# Shaping a nanobody against a thioredoxin-like domain

The target is a thioredoxin-like fold domain-containing protein from Sphingobacteriia. Its site consists mostly of loops, bordered by parts of a helix and strands.

Target sequence: MLRILIVFFFVLIQGSELSAQNRIVKFEEIKTLQEKEPKPIVVLIMTSWCKYCHAMKNTMTRDPKVAAVLNEKFYTVFLDAEDMNDIFFAGRTFKHKAGLHELARELGTQNGQVSYPTITVLNIKDEIIYQHDGFLNPRAMLFMLEKVSKN

The binder is a 123-residue nanobody, numbered sequentially rather than by an antibody scheme.

Starting sequence: QVQLVESGGGLVQAGGSLRLSCTASGRTSGIIAMAWFRQAPGKERDRVSAIHISDDSTWYHDSVKGRFTISRDNAKNTVYLQMNSLKPEDTAVYYCAALALVNPGSPKMRLYWGQGTQVTVSS

Computed backbone of the complex, before any changes:
Amino acid sequence: MLRILIVFFFVLIQGSELSAQNRIVKFEEIKTLQEKEPKPIVVLIMTSWCKYCHAMKNTMTRDPKVAAVLNEKFYTVFLDAEDMNDIFFAGRTFKHKAGLHELARELGTQNGQVSYPTITVLNIKDEIIYQHDGFLNPRAMLFMLEKVSKN
Amino acid sequence: QVQLVESGGGLVQAGGSLRLSCTASGRTSGIIAMAWFRQAPGKERDRVSAIHISDDSTWYHDSVKGRFTISRDNAKNTVYLQMNSLKPEDTAVYYCAALALVNPGSPKMRLYWGQGTQVTVSS
């Protein structure tokens, strides 16, 4: 009597689920990107030594709902207010001056001062349409982005 | 609402040492980080070092790593920059800076500046 051993191999198909991360762009890329697909710009004005700024940067890059809205409906730029490099944007050159980049002053000033973190939203004509100074948690940021994208 | 006063600048020979101090006053309980910047002749102001108040984590510009040490004392309102092995290219006005909360419970910060202190390193 020959006993036949049947070995069943179960093939497990594992789907890899990666959360879409928001693509961060540079100011010098904006002109080319706008020519292909016009979108408003969300700018995070920050400093590299600001812990609340890093938390908000992480939300904008990796929070599933916030990153999805940013990736779909906006171009996202991080602006270090202490950036030492010249930035060409909207037909002008902006320079670092005395610890504050001129572009951070231009985009981030509210009531005569720049605070960190700051969100500034620009339309396709590079005009400021919204500003918020201070930290936004993921829910508050999502609410702001949805409101700004409808207008 | 934060005032910063630097001290300890001066003239020193190359290879020498200086210790800068910066004392904060006003709404100091909202300070979350302090830093040293410098502005050399003909250059823009650039960050040299920073320290976070909550955990004492530090950052150094590559041009000063291994030569400069940022620290603070137990009083929490004073930060130091120990500058060793000084070079002529370290000649600059050194500015103290602080990131401080504008209001308690609102994580909105401002950057505050001191008046600067001159450091001159002769060859």

All structures and binding effects here are computed predictions, not experimental results.

At the start, side chains from the nanobody's framework and its three variable loops, the CDRs, surround target W49. CDR3 also runs past target C50 and Y52 to Y116 and F135, while the framework reaches target E82 and H96. Each variant is made from the best design so far and compared with it.

## 1. P107A and L111F

What happens when CDR3 trades a proline for alanine and a leucine for phenylalanine? The modelled interface deteriorates sharply.

A107 keeps the proline's contacts with target Y52 and F135. F111, however, leaves target W49 for E82 and Y116. Binder F37 loses W49 and E82, and binder R47 loses its hydrogen bond to target S48. The ring may crowd the framework, though losing proline's rigidity could also matter.

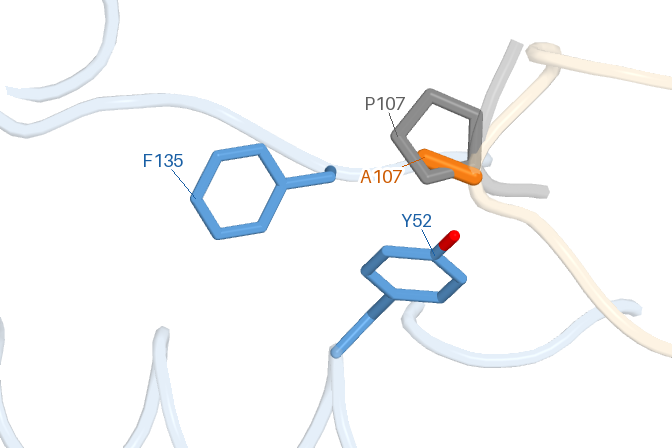
P107A beside target Y52 and F135, with the old side chain gray, the new one orange and target residues blue. Here and below, any dashes link polar atoms that lie close in one sampled model; only those that persist from model to model count as bonds in the text.

## 2. L99G and L111F

What if that phenylalanine comes with glycine at CDR3 position 99? This variant is far less likely to bind, by the model.

Binder L99 rests against target W49 and C50, whereas glycine scarcely reaches W49. F111 now meets target T47, W49 and Y116, but binder M109 loses target Y52, and binder W113 loses target G99. A gap left by the leucine is a plausible cause, although neither mutation is tested alone.

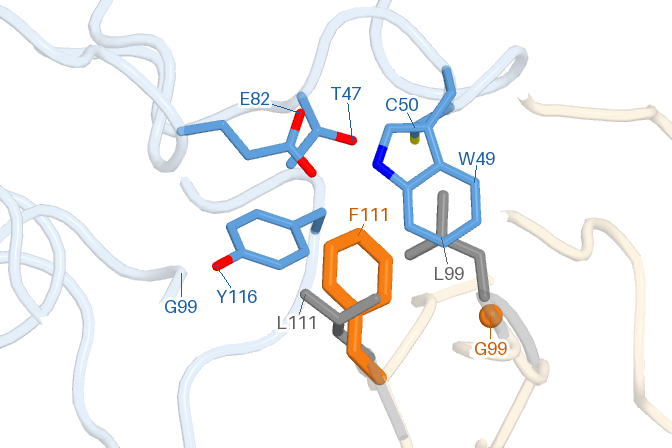
L99G and L111F among target T47, W49, C50, E82 and Y116.

## 3. R110F

Can an aromatic ring stand in for this CDR3 arginine? The mutation is predicted to impair binding.

Arginine hydrogen-bonds to target Q113 and S115. Phenylalanine lies against Q113, V114 and S115 but cannot make those bonds, suggesting that this polar patch prefers a polar partner.

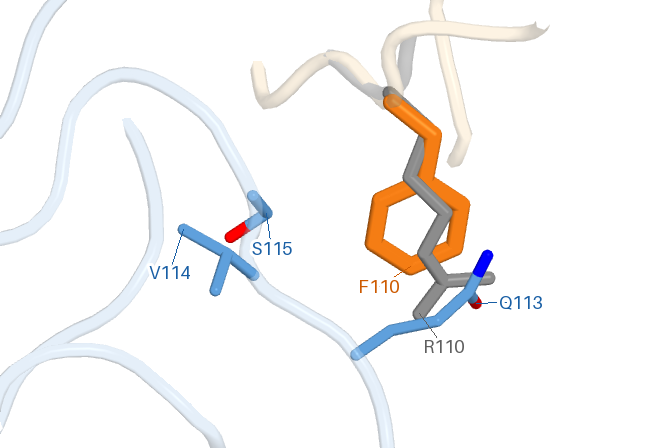
R110F beside target Q113, V114 and S115.

## 4. L99M

How does methionine fare at CDR3 position 99? It performs about as well as leucine in silico, and L99 stays.

Methionine preserves the packing against target W49 and C50 and adds T47. A flexible hydrophobic chain of similar size apparently does the same job, with no clear reward for its extra reach.

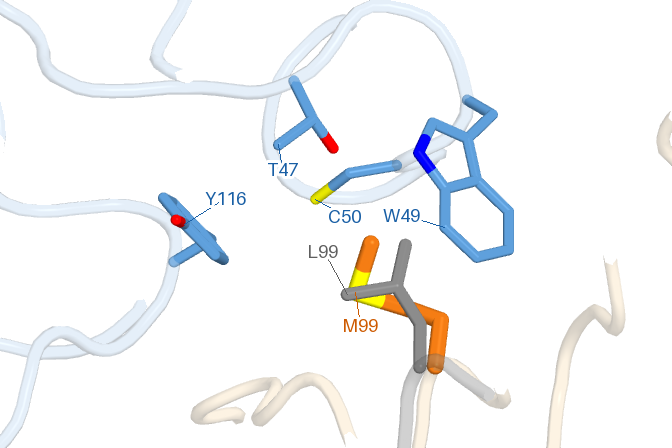
L99M near target T47, W49, C50 and Y116.

## 5. L99F and L101F

Suppose two CDR3 leucines become phenylalanines: what follows? Predicted binding suffers greatly.

F99 keeps target W49 and C50 and adds Y116, while F101 settles against target Y52, which leucine only grazes. Elsewhere, binder D46, M109 and W113 lose target M84, C50 and G99, respectively. The bulkier pair seems to buy local contact at the expense of the wider fit.

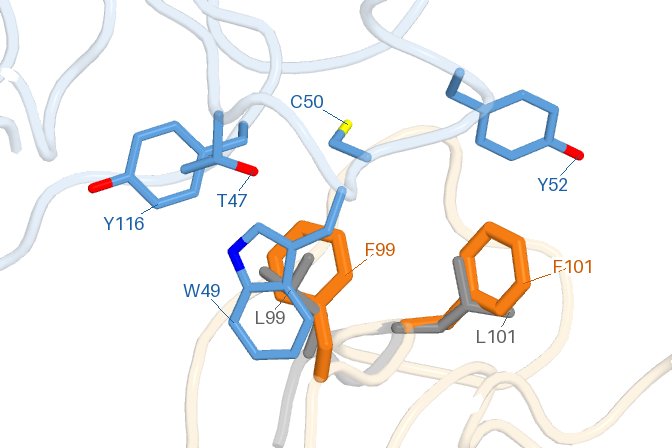
L99F and L101F near target W49, C50, Y52 and Y116.

## 6. M34V and K108A

What comes of shortening both a CDR1 methionine and a CDR3 lysine? The modelled interface is about as good as before, and neither mutation is kept.

Position 34 hardly contacts target W49 with either residue. K108 lies along target S115, D133 and G134 and forms a salt bridge with D133, whereas alanine only brushes the area. That bridge appears dispensable, perhaps because pairing charges barely repays the cost of stripping away their water.

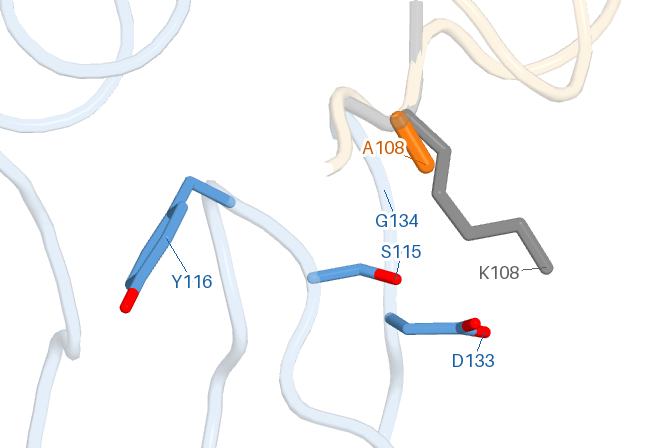
K108A beside target S115, Y116, D133 and G134.

## 7. A97I

What does a branched side chain do at the base of CDR3? The variant underperforms badly in silico.

Isoleucine presses against target W49, which alanine only skims. Its neighbors rearrange: binder F37 loses W49, binder R45 shifts its hydrogen bonding from target H96 to A98, and binder E44 replaces D46 against target M84. The added bulk probably unsettles the framework's fit.

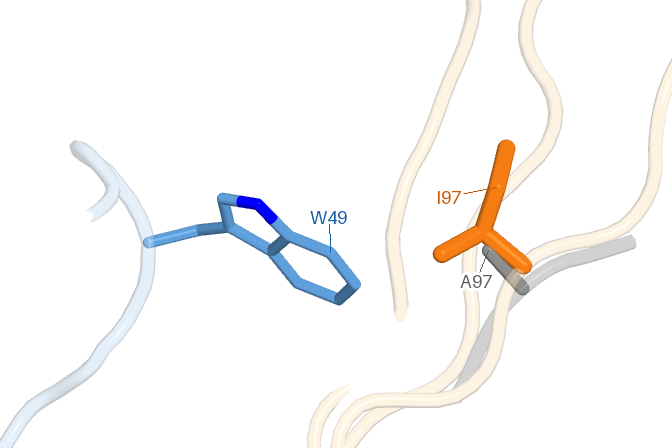
A97I beside target W49.

## 8. A33Q and K108P

How do glutamine in CDR1 and proline in CDR3 work together? By the model, binding becomes much less likely.

Q33 keeps alanine's contact with target W49 and adds a hydrogen bond to its backbone. P108 retains the lysine's packing but not its salt bridge. Binder P107 gains target P117 yet loses its backbone bond with F135, and binder R110 loses its bond to target S115. Since K108A suggests the salt bridge is expendable, a distorted loop or crowding at position 33 is the likelier cause.

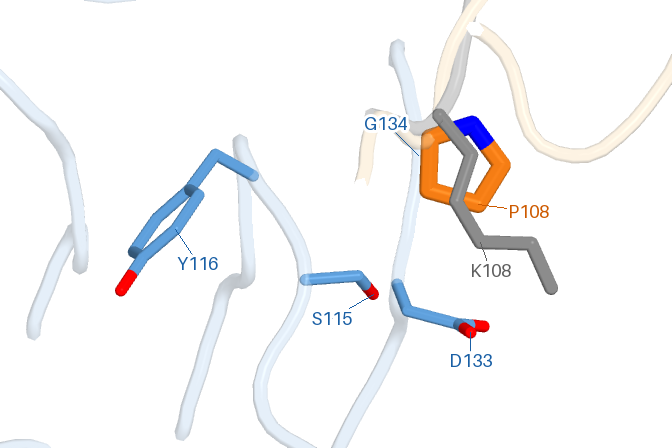
K108P beside target S115, Y116, D133 and G134.

## 9. A35V and D55A

What about valine in CDR1 together with alanine in CDR2? The pair is predicted to impair binding severely.

Beforehand, binder A35 touches target W49 and binder D55 forms a salt bridge with target K51. Afterward, the model cannot place the nanobody reliably, so there are no new contacts to interpret. Crowding at W49 and the lost charge are both possible explanations.

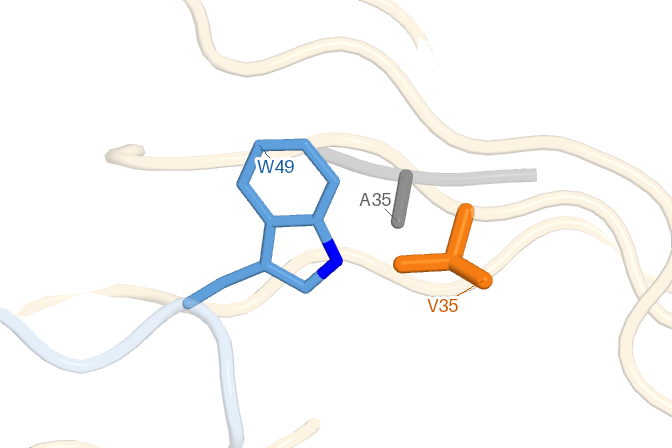
A35V with target W49.

## 10. A33Y

How does a tyrosine at CDR1 position 33 sit with the target? The modelled interface deteriorates markedly.

Like alanine, tyrosine contacts target W49. But binder A35 and F37 both lose that tryptophan, and F37 also loses target E82. The large ring likely keeps W49 from seating among its usual neighbors.

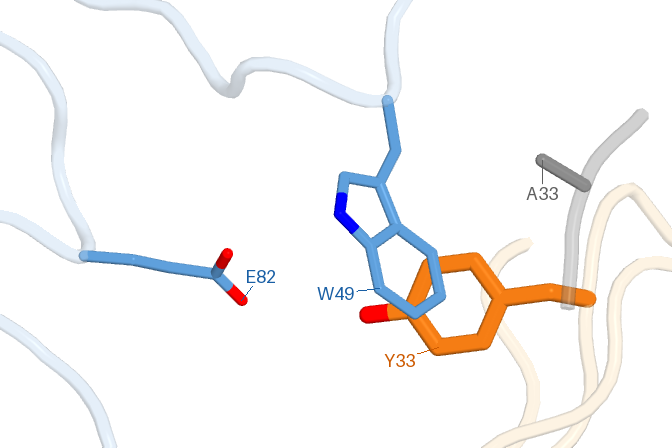
A33Y near target W49 and E82.

## 11. M109L

Does it matter whether CDR3 position 109 holds methionine or leucine? Leucine outperforms in silico, and this variant becomes the best design so far.

Both residues pack against target C50 and Y52 and make a backbone hydrogen bond with Y116. Binder R110 even loses its bond to target Q113, so the contacts do not explain the gain. Leucine may simply fit this hydrophobic spot with less flexibility to give up.

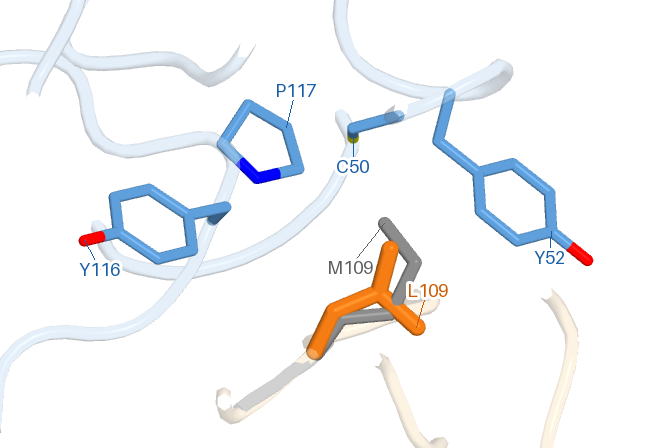
M109L among target C50, Y52, Y116 and P117.

## 12. L111I

With L109 in place, what does moving the branch point at CDR3 position 111 do? Predicted binding is essentially unchanged, so L111 remains.

Isoleucine keeps leucine's contact with target W49 and also reaches Y116. Either aliphatic shape seems to suit this space.

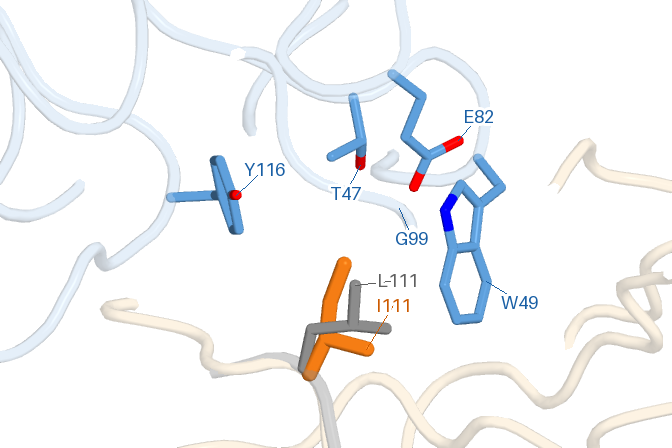
L111I near target T47, W49, E82 and Y116.

## 13. A97L and L99Y

What if CDR3 positions 97 and 99 both grow? The design falls far behind in silico.

A97 touches target W49 in the best design so far, but L97 finds no consistent partner. Y99 keeps W49, gives up target C50 and hydrogen-bonds to E82. Although binder L101 and L111 gain contacts, binder A35 and F37 lose W49, and binder I32 loses target Y52. Again, extra bulk appears to disturb the fit around the tryptophan.

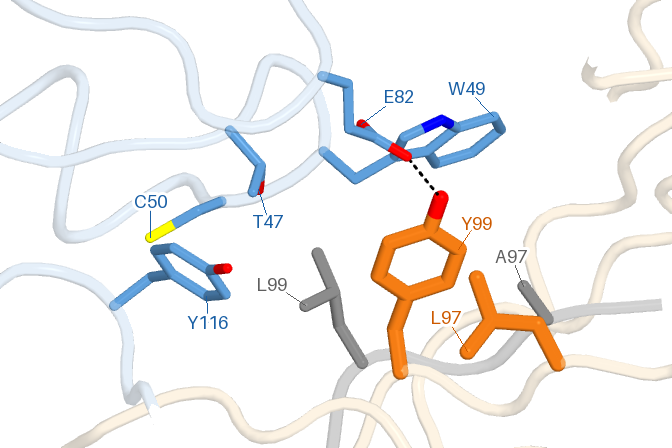
A97L and L99Y near target W49, C50, E82 and Y116.

## 14. A50V and K108T

How does valine in CDR2 combine with threonine in CDR3? The modelled interface improves, and both mutations join L109 in the best design so far.

V50 contacts target W49, as alanine does. T108 lies against target D133 and G134, giving up lysine's salt bridge and its contact with S115. Binder H52 loses its hydrogen bond to the W49 backbone, and binder D55 its salt bridge with target K51. Snugger packing by valine could outweigh these losses, but the credit cannot be divided between the mutations.

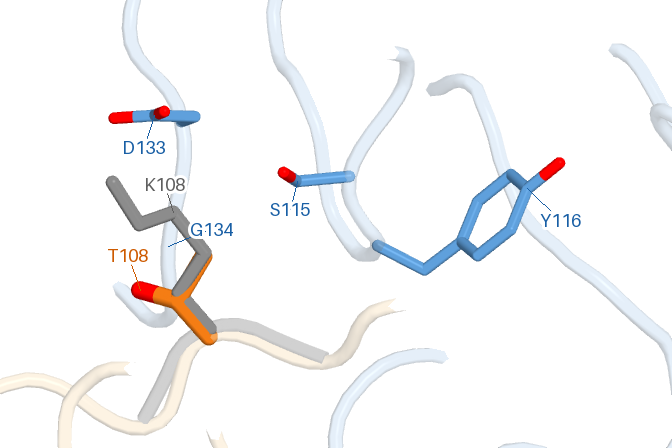
K108T beside target S115, Y116, D133 and G134.

## 15. L109Q

What does a polar amide do at CDR3 position 109? It makes the nanobody less likely to bind, by the model.

Glutamine keeps target Y52 and the backbone bond with Y116, and adds another bond to that backbone. It gives up leucine's packing on target C50 and Y116, while binder S106 and P107 lose their hydrogen bonds to target F135. Binder H52 and D55 regain their polar contacts, apparently without compensating. This position seems to prefer hydrophobic packing.

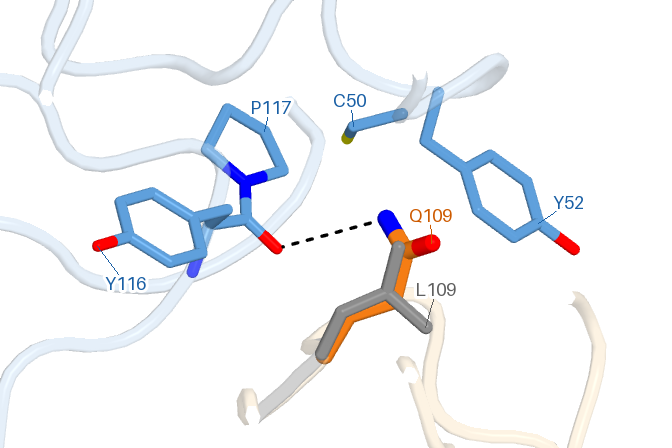
L109Q among target C50, Y52, Y116 and P117.

## 16. V50L

What does one more carbon do at CDR2 position 50? Leucine is predicted to impair binding.

It still touches target W49, but binder R47 and A97 no longer do, and binder I32 loses target Y52. Binder R110 does recover its bond to target Q113. There appears to be room for alanine or valine here, while leucine nudges the tryptophan away from other partners.

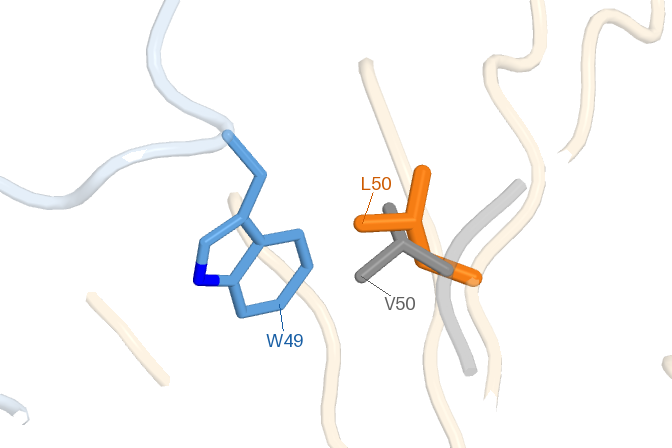
V50L beside target W49.

## 17. S54D and L111I

What results from adding a negative charge to CDR2 alongside isoleucine in CDR3? The variant roughly ties in silico and is not carried forward.

D54 forms a salt bridge with target K51, which serine hardly reaches. I111 again adds target Y116 to its W49 contact, and binder R110 gains packing on target S115. As L111I made little difference alone earlier, the new bridge probably contributes little.

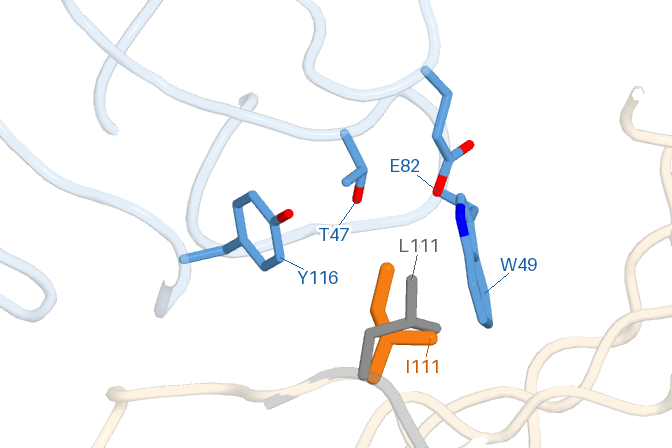
L111I near target T47, W49, E82 and Y116.

## 18. L109F and L111M

How do phenylalanine and methionine compare with these two CDR3 leucines? The modelled interface holds about level, and the leucines stay.

F109 keeps target Y52, Y116 and the backbone bond, but loses C50. M111 stays against target W49. Binder D55 regains its bridge to target K51, while binder I32 loses Y52. In this pairing, other hydrophobic shapes seem tolerated.

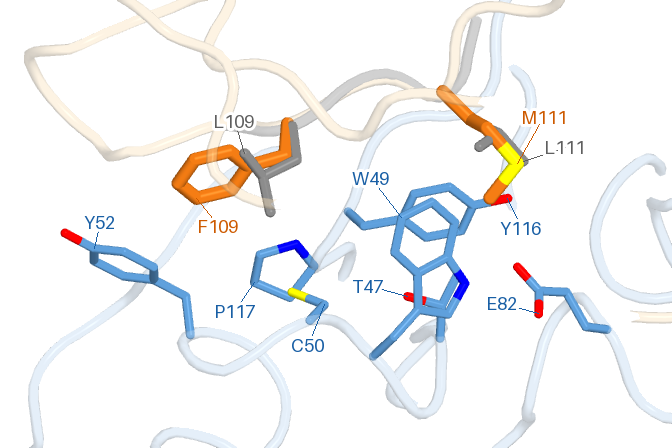
L109F and L111M among target W49, C50, Y52 and Y116.

## What the target asks of a binder

The best design overall is variant 14, carrying A50V, K108T and M109L. It far outperforms the starting nanobody in silico, and its interface is predicted with confidence.

Final sequence: QVQLVESGGGLVQAGGSLRLSCTASGRTSGIIAMAWFRQAPGKERDRVSVIHISDDSTWYHDSVKGRFTISRDNAKNTVYLQMNSLKPEDTAVYYCAALALVNPGSPTLRLYWGQGTQVTVSS

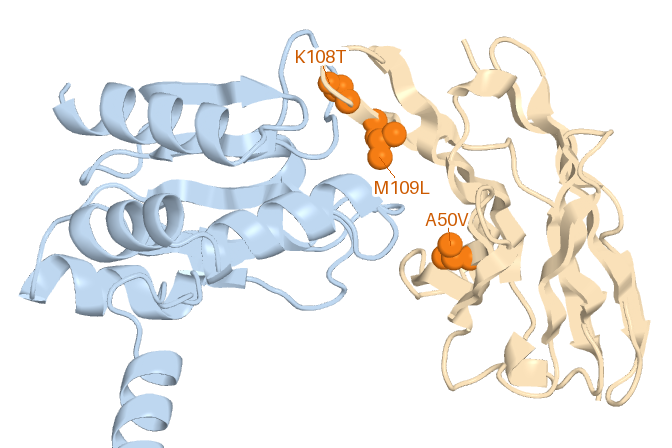
The final complex, with the target pale blue, the binder pale orange and side chains that differ from the start as orange spheres.

The predictions favor a close but uncrowded fit around target W49. That means alanine at binder positions 33, 35 and 97, a small residue such as valine at 50, and medium-sized, nonaromatic hydrophobic residues at 99 and 111. Framework F37 and R47 complete this enclosure and reach target E82, and variants that pull F37 away from W49 consistently fare poorly in the model.

Along CDR3, the predictions favor a hydrophobic residue at 109, with leucine fitting against target C50, Y52 and Y116. They also favor preserving the backbone hydrogen bonds from binder 107 and 109 to target F135 and Y116, and keeping arginine rather than phenylalanine at 110, beside target Q113. Position 108 accepts a small uncharged residue such as threonine, and salt bridges to target D133 and K51 appear optional.

The main things to avoid, by the model, are oversized side chains around W49 and a polar residue at 109. Glycine at 99 and proline at 108 are also suspect, though each is tested only with another mutation. A new contact seldom helps the prediction when it costs neighboring residues theirs.